The target is a methyltransferase domain protein from Planctomycetota.

Target sequence: MQPRELLRLWDEAESIWSQRQDDDAFHGYVSADFEAIHHSLRKLRKRTHTFLEWGSGLGVVAIMASRLGFDAYGIEVEPELVALADELAERFAATPTFAVGSFIPDDFDEQLANGDEFHKTVVTDRDAYGELDMELRDFDLVYAYPWPEEHGVFRNIVRTCGAKHTLLLRYDAREGLTLSRPAKNRPEASR

Starting binder sequence: MSDQEELMREYLKIYQRYEQGISAVEAANQIEELLGVKFDFTEEEEKEFVEELLERARRFFRR

The predicted pose of the binder on its target:
């Protein structure tokens, strides 16, 4: 994407969120440094091809990833946000695939998620991976913007349900972007 | 001159320093700056990731 096009994408997303602050579906909006995220995605594109955004919202990161040449996907529990993300992607000539549902894989053992780490992540019965006809292990790069107490469980999900090569890129408002990798010699998934 | 070629040139510079004796941690710090990220790896994971990236750059320029 051209710099002017990126600025328009970011401005449109901000405008949508600003106009919709009172809607329940939009209560979870938290601004991220999209310029920094775009910079890192552009550098990672050489190494990674399949991309997944957890909690995609309006899909800004997945749209940017699609325009960078990733095979881009997004998972979001709110169907209204997915509908708006599809419209926004079309306007910016991007082709990400969005699914409504949970990004937590069915085979993830919640006992590994010690404490209250899931209390702020919306959990639903709807398995978005089935809708995508994908598994978490099919992705080279996963992007997430977790609440501060959720970073550990997000690492655990990728460690147990991702591939050995799957990278997790996490955004934090104070620390910026963090990149992590599944632990070596993790137990194989039961299949 | 593509963005891909520019990135690989930066990795090659780091590879050359690594061959000349900088530590894996020092190489990782330079890669962090280049990518705009902080690594959240164990020491073993970090070394493996660093060496994979630097070897890819070395091979890119031997084609």
């Amino acid at each position: 994407m051209q710099p002017r096009e990126l600025l328009r994408l970011w401005d449109e997303a901000e405008s949508i969120w600003s106009q919709r602050q009172d809607d329940d579906a939009f209560h979870g909006y938290v601004s991220a440094d999209f310029e920094a995220i775009h910079h890192s995605l552009r550098k990672l594109r050489k190494r990674t091809h399949t991309f997944l955004e957890w909690g995609s919202g309006l899909g800004v990161v997945a749209i940017m990833a699609s325009r960078l040449g990733f095979d881009a996907y997004g998972i979001e529990v709110e169907p209204e946000l997915v509908a708006l993300a599809d419209e926004l992607a079309e306007r910016f000539a991007a082709t990400p695939t969005f699914a409504v549902g949970s990004f937590i894989p069915d085979d993830f053992d919640e006992q590994l998620a010690n404490g209250d780490e899931f209390h702020k992540t919306v959990v639903t019965d709807r398995d978005a991976y089935g809708e995508l006809d994908m598994e978490l292990r099919d992705f080279d790069l996963v992007y997430a913007y977790p609440w501060p107490e959720e970073h550990g469980v997000f690492r655990n999900i990728v460690r147990t349900c991702g591939a050995k090569h799957t990278l997790l890129l996490r955004y934090d408002a104070r620390e910026g972007l963090t990149l992590s990798r599944p632990a070596k010699n993790r137990p194989e998934a039961s299949r | 001159m593509s963005d891909q070629e520019e990135l690989m040139r930066e990795y090659l510079k780091i590879y050359q320093r690594y061959e000349q004796g900088i530590s894996a941690v020092e190489a990782a710090n330079q890669i962090e700056e280049l990518l705009g990220v902080k690594f959240d790896f164990t020491e073993e994971e970090e070394k493996e990731f660093v060496e994979e990236l630097l070897e890819r750059a070395r091979r890119f320029f031997r084609r």

All structures and binding effects described here are computed estimates that await experimental confirmation.

With F49->Y/R56->W, the first round, the predicted association of the binder with the target seems to improve. Both positions lie in the binder's third helix. R56 hydrogen-bonds to the backbone of target K46 but holds a positive charge near target R47, whereas W56 rests against both residues. F49 touches target R47, L167 and L179, of which Y49 keeps only L167. Relief of charge repulsion is a plausible reason for the gain, although the mutations are not tested separately. Both enter the running best.

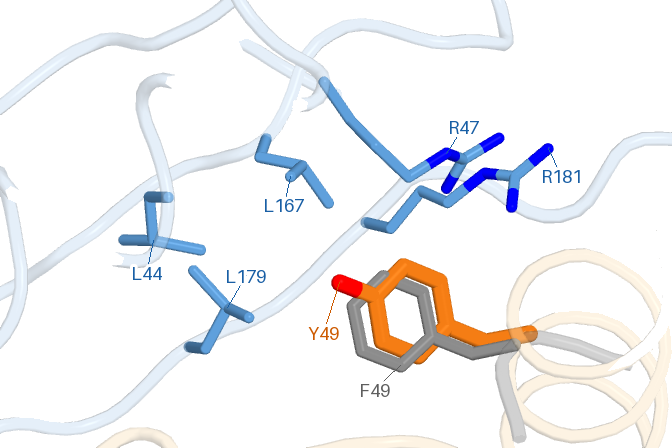
F49->Y, with the old side chain in gray, the new one in orange, and target L44, R47, L167, L179 and R181 in blue. Here and below, any dashes link polar atoms that lie close in one sampled model; the text goes by what most predictions agree on, which may be fewer bonds.

For the D40->S/E45->Y/F60->Y variant, predicted affinity relative to the running best falls sharply, and no reliable bound arrangement emerges. In the binder's loop, D40 forms salt bridges with target R155 and R170. In the third helix, E45 pairs with target R159, while F60 only grazes target K46. Removing acidic groups from this basic surface probably contributes to the loss.

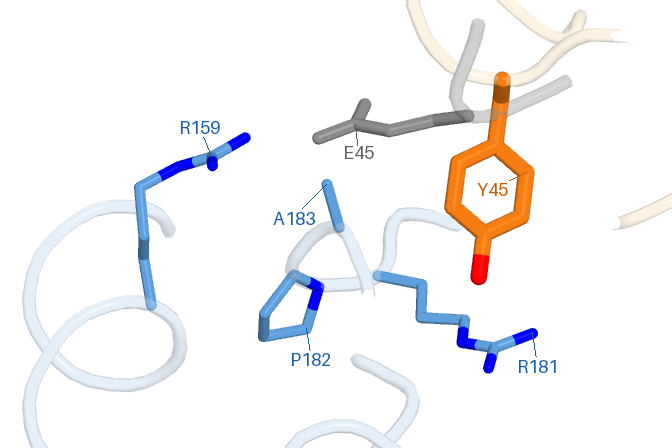
E45->Y, superimposed on the earlier pose, near target R159, R181, P182 and A183.

With the running best as the baseline, F41->Y/E48->Y greatly lowers predicted affinity. Binder loop residue 41 still meets target S180 and R181 but loses L179, and Y48 in the third helix lies against target K184 as E48 did. Binder E45 also trades its salt bridge with target R159 for a hydrogen bond to N185. These modest shifts do not readily explain so large a drop.

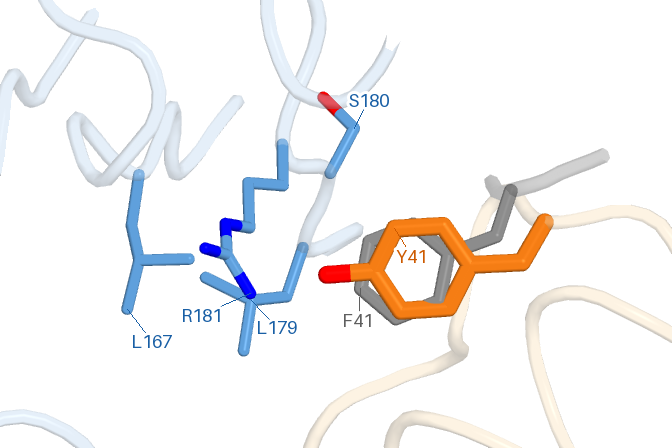
F41->Y beside target L167, L179, S180 and R181.

With F39->V/D40->E, the modelled association seems to deteriorate severely, and the binder can no longer be placed with confidence. In the running best, loop residue F39 covers target L179, while D40 makes a backbone hydrogen bond to that leucine alongside its salt bridges. Valine offers less nonpolar surface, and glutamate carries the same charge farther from the backbone, so either could disturb a closely fitted loop.

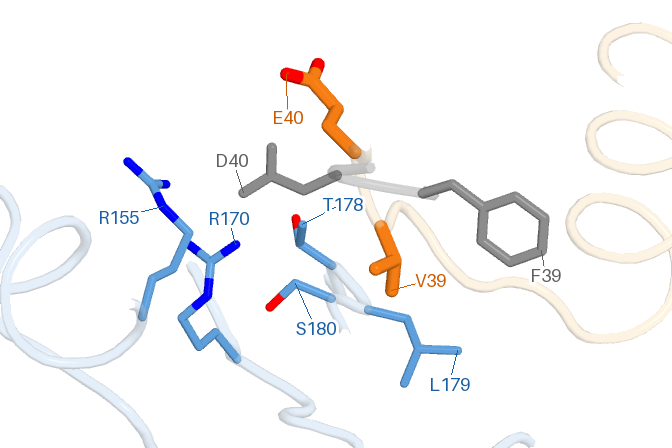
F39->V/D40->E, overlaid on the earlier pose, with target R155, R170 and T178 to S180.

For the A28->G/F41->M variant, predicted affinity relative to the running best rises. Position 28, in the binder's second helix, has no lasting target contact before or after. In the loop, M41 retains target S180 but gives up L179 and R181. Binder Y49 now reaches target R181 and binder E52 pairs with K184, while salt bridges from binder K38 to target E175 and from E45 to R159 disappear. A flexible methionine may let the third helix settle differently, though the glycine could also contribute. Both mutations are carried forward.

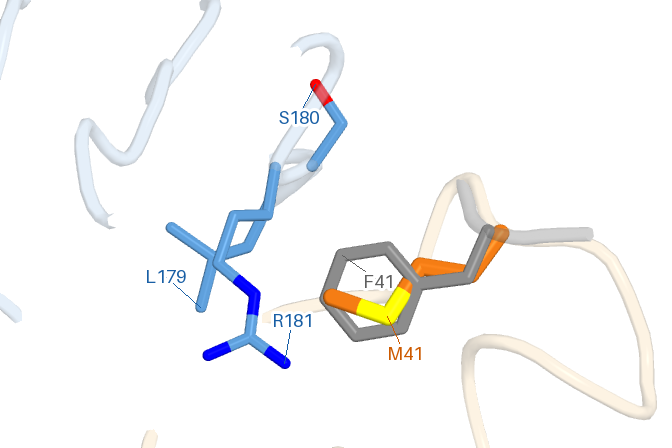
F41->M next to target L179, S180 and R181.

Against this new baseline, D3->E/Q4->E keeps predicted affinity about level. In the binder's first helix, E3 preserves the salt bridge to target R42 and adds packing against it, and E4 lies more fully against target K46 than Q4 did. The added contact brings no evident benefit, and the running best is unchanged.

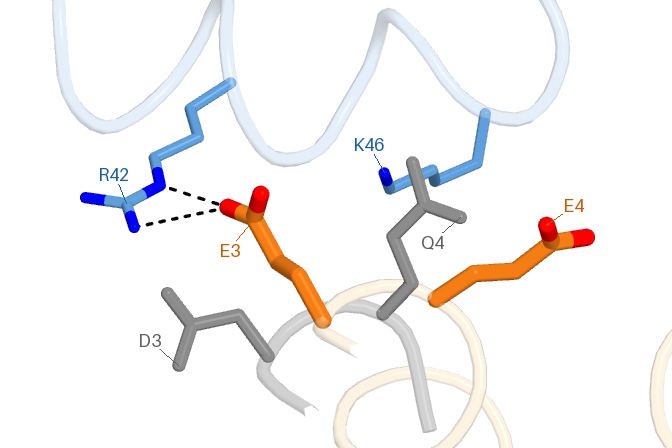
D3->E/Q4->E with target R42 and K46.

With Q30->F/R62->S, the predicted association seems to hold. Neither position 30 in the binder's second helix nor position 62 near its C-terminus engages the target steadily, with the old side chains or the new. This probably explains why such different chemistry matters so little. The mutations are not retained.

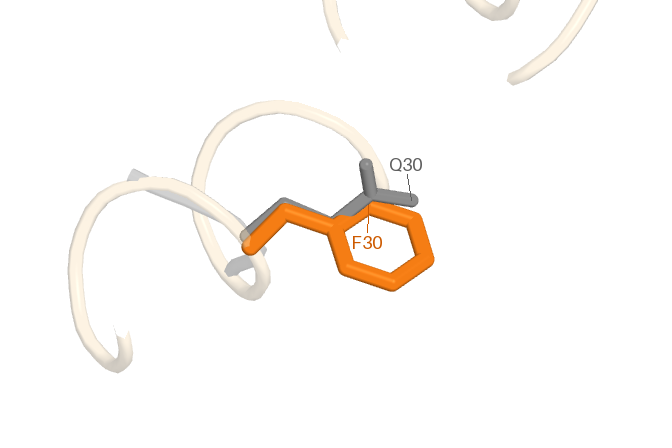
Q30->F, with no target residue near enough to be drawn.

For the K38->P/F39->K variant, predicted affinity falls far below that of the running best, leaving no dependable model of the complex. The backbone of binder K38 normally hydrogen-bonds to the backbone of target strand residues L177 and L179. Proline lacks the amide hydrogen used in such pairing, and lysine at binder position 39 would bring a charge to the nonpolar side chain of target L179. Either change could unseat the loop.

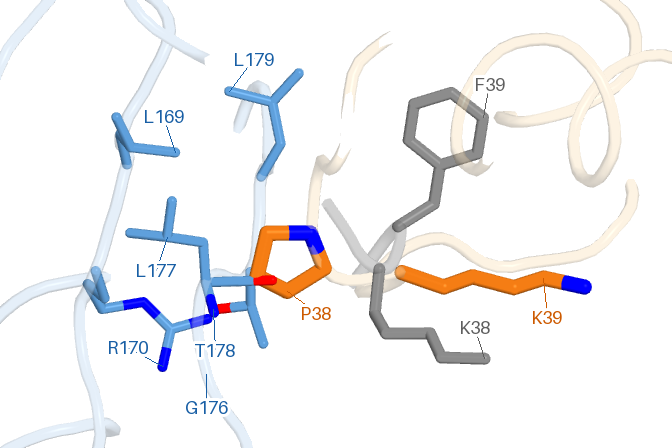
K38->P/F39->K, placed on the earlier pose, alongside target L169, R170 and G176 to L179.

With the running best as the baseline, D3->E/E52->W lowers predicted affinity substantially. Binder E3 again keeps the salt bridge to target R42. In the third helix, W52 leans on target R47 but cannot reproduce the salt bridges that E52 makes with R181 and K184. Because D3->E is tolerated in the earlier round with Q4->E, replacement of E52 is the likelier cause.

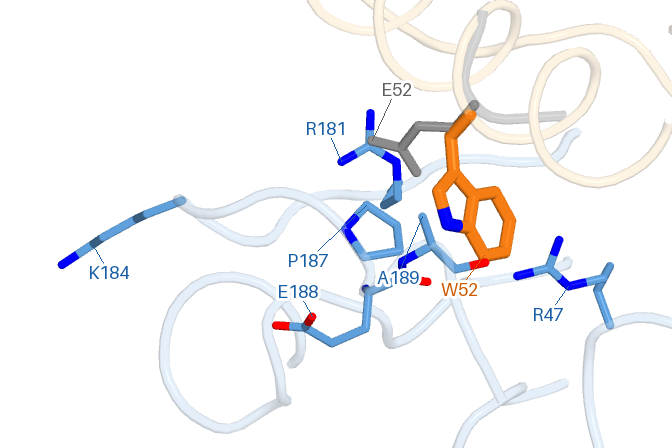
E52->W among target R47, R181, K184 and P187 to A189.

With L7->F/E45->D, the computed association seems to deteriorate. F7 in the binder's first helix extends the leucine's contact with target K43 to K46, and D45 in the third helix turns a glancing contact with target N185 into a hydrogen bond. Binder E52, however, loses its salt bridge to target K184. The contacts do not settle which mutation is responsible, but they show that local gains need not improve the whole.

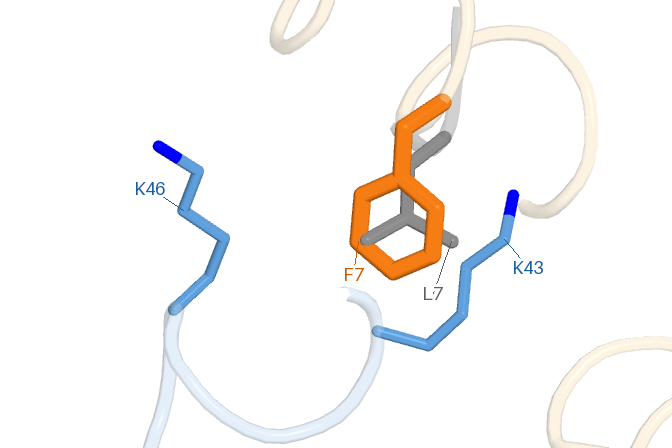
L7->F beside target K43 and K46.

For the F39->Q/E52->Q variant, expected affinity relative to the running best falls steeply, and the binder's position becomes uncertain. One glutamine replaces the loop's aromatic contact with target L179 by a polar group. The other neutralizes the third-helix charge that pairs with target R181 and K184. Both losses are plausible causes, and this round cannot separate them.

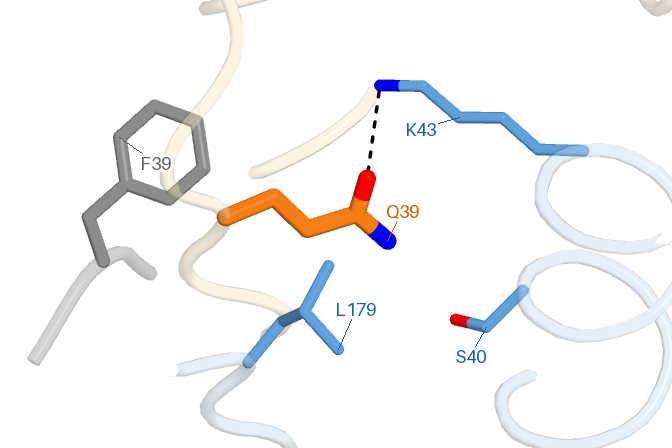
F39->Q with target S40, K43 and L179.

Compared with the running best, L34->I/L53->V/W56->D raises predicted affinity. In the binder's second helix, the backbone hydrogen bond from residue 34 moves from target K43 to H39. In the third helix, V53 still rests on target R47, and D56 replaces the tryptophan's packing on K46 and R47 with a salt bridge to R47. Binder E52 also pairs with that arginine, while salt bridges to target K184 are lost. Position 56 has now passed from positive through neutral to negative with a gain at each step, which suggests that charge complementarity matters, although other mutations accompany both steps. This variant becomes the running best.

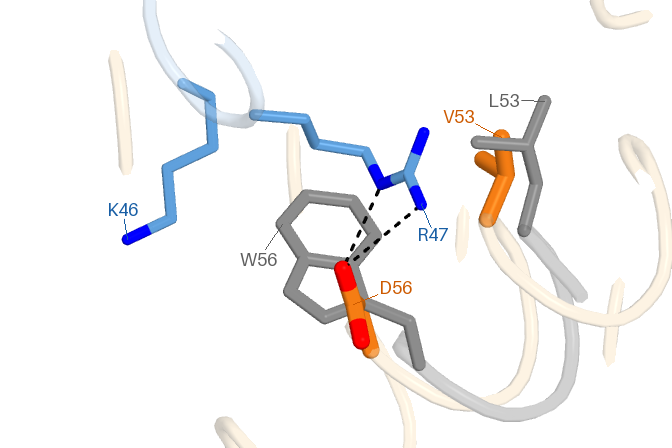
L53->V/W56->D next to target K46 and R47.

With V37->Y/V53->W, the predicted association seems to deteriorate greatly, and no trustworthy binding mode is found. The binder's loop residue V37 sits against target L177 and L179, and its third-helix residue V53 against R47. Large aromatic rings may be hard to accommodate at one or both sites, but without a reliable structure crowding remains a conjecture.

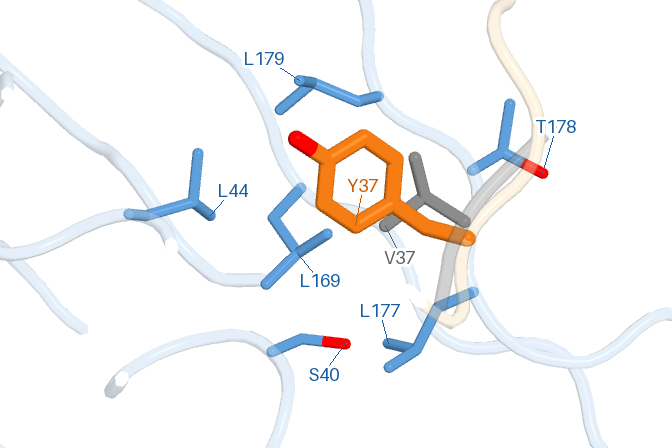
V37->Y among target S40, L44, L169, L177 and L179.

For the Q4->L/F39->M/M41->R variant, modelled affinity relative to the running best drops heavily, again without a credible placement. The mutations alter the first helix's contact with target K46 and the loop's contacts with target L179 and S180. Methionine may be a poor substitute for the flat ring of binder F39, and R41 adds positive charge near an arginine-rich part of the target. Their individual effects are unresolved.

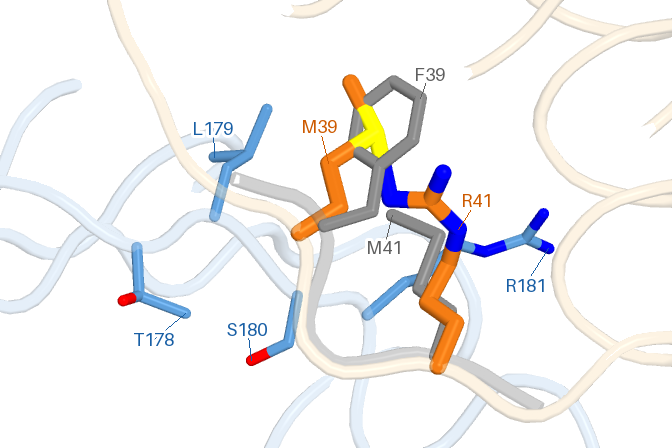
F39->M/M41->R alongside target T178, L179, S180 and R181.

With the running best as the baseline, D3->Y/E52->R lowers predicted affinity. In the binder's first helix, Y3 lies against target R42 and K43 but forfeits the salt bridge to R42. In the third helix, R52 loses the bridges to target R47 and R181 and puts a like charge near R47. Poorer charge matching probably underlies the decline, perhaps softened by a new pairing of binder E48 with target R181.

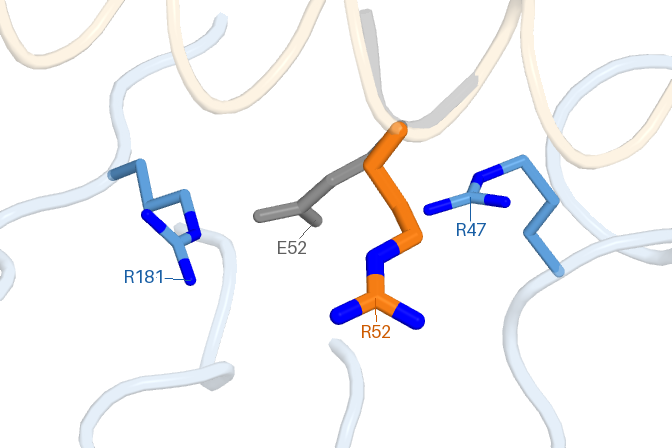
E52->R near target R47 and R181.

With V37->F/E52->V, the computed association seems to weaken drastically. In the binder's loop, F37 keeps target L177 and L179 and also reaches L44 and L169, but binder L35 and Y49 lose their contacts with L44 and L179, respectively. V52 touches target R47 without the former salt bridges to R47 and R181. The ring may simply displace its neighbours' packing, leaving the lost charge uncompensated.

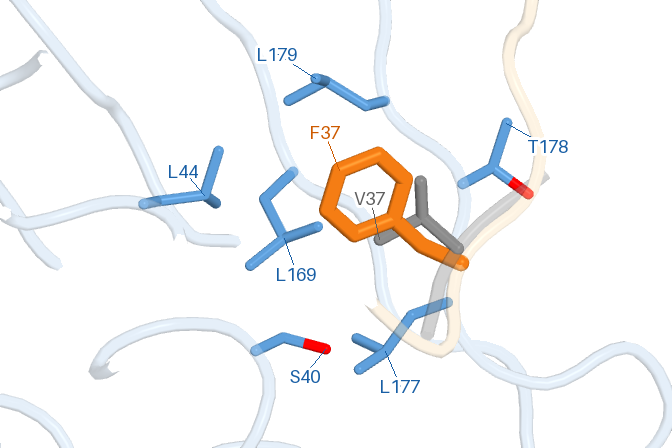
V37->F among target S40, L44, L169, L177 and L179.

For the E52->V/V53->R variant, predicted affinity relative to the running best falls by a wide margin. In the binder's third helix, V52 loses the salt bridges and has no persistent target contact, and R53 only brushes target R47, on which V53 rested. Binder Y49 also loses target L167, L179 and R181. Removing an acid and adding a base beside the target's arginines plausibly loosens this helix from the surface.

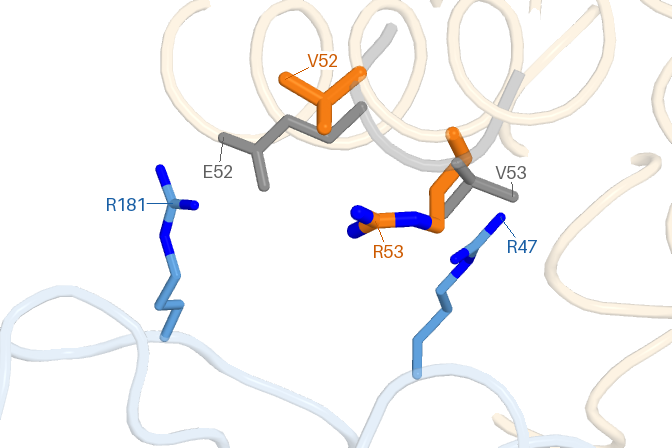
E52->V/V53->R with target R47 and R181.

The best design overall is that of the twelfth round, which carries A28->G/L34->I/F41->M/F49->Y/L53->V/R56->D relative to the start. It is predicted to bind far better than the starting binder, and its interface is modelled with confidence.

Final binder sequence: MSDQEELMREYLKIYQRYEQGISAVEAGNQIEEILGVKFDMTEEEEKEYVEEVLEDARRFFRR

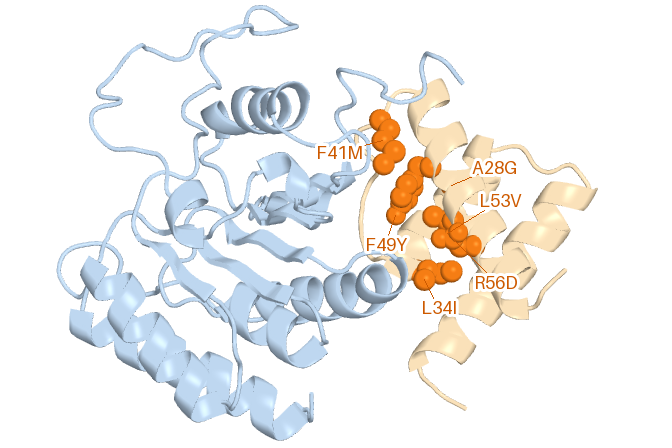
The final complex, with the target in pale blue, the binder in pale orange and the side chains that differ from the start as orange spheres.

The predictions favor a binder whose loop, from residue 37 to 41, pairs with the target strand at L177 and L179 through the backbones of K38 and D40. The preferred loop has a compact nonpolar V37, an aromatic F39 over target L179, and a short acidic D40 facing target R155 and R170, with methionine accommodated at 41. Every variant that replaces F39 or D40 loses its reliable placement, although none changes either residue alone. Proline at 38 and aromatic bulk at 37 likewise appear only in much poorer designs.

Along the binder's helices, the predictions favor acids opposite the target's basic residues: E52 for R47 and R181, D56 for R47, and either aspartate or glutamate at position 3 for R42. Binder L35, Y49 and V53 supply nearby packing, while positions 30 and 62, away from the interface, appear tolerant. Every variant that replaces E52 fares worse, so the changes to avoid here are trading that acid for a neutral side chain and placing positive charge near target R47.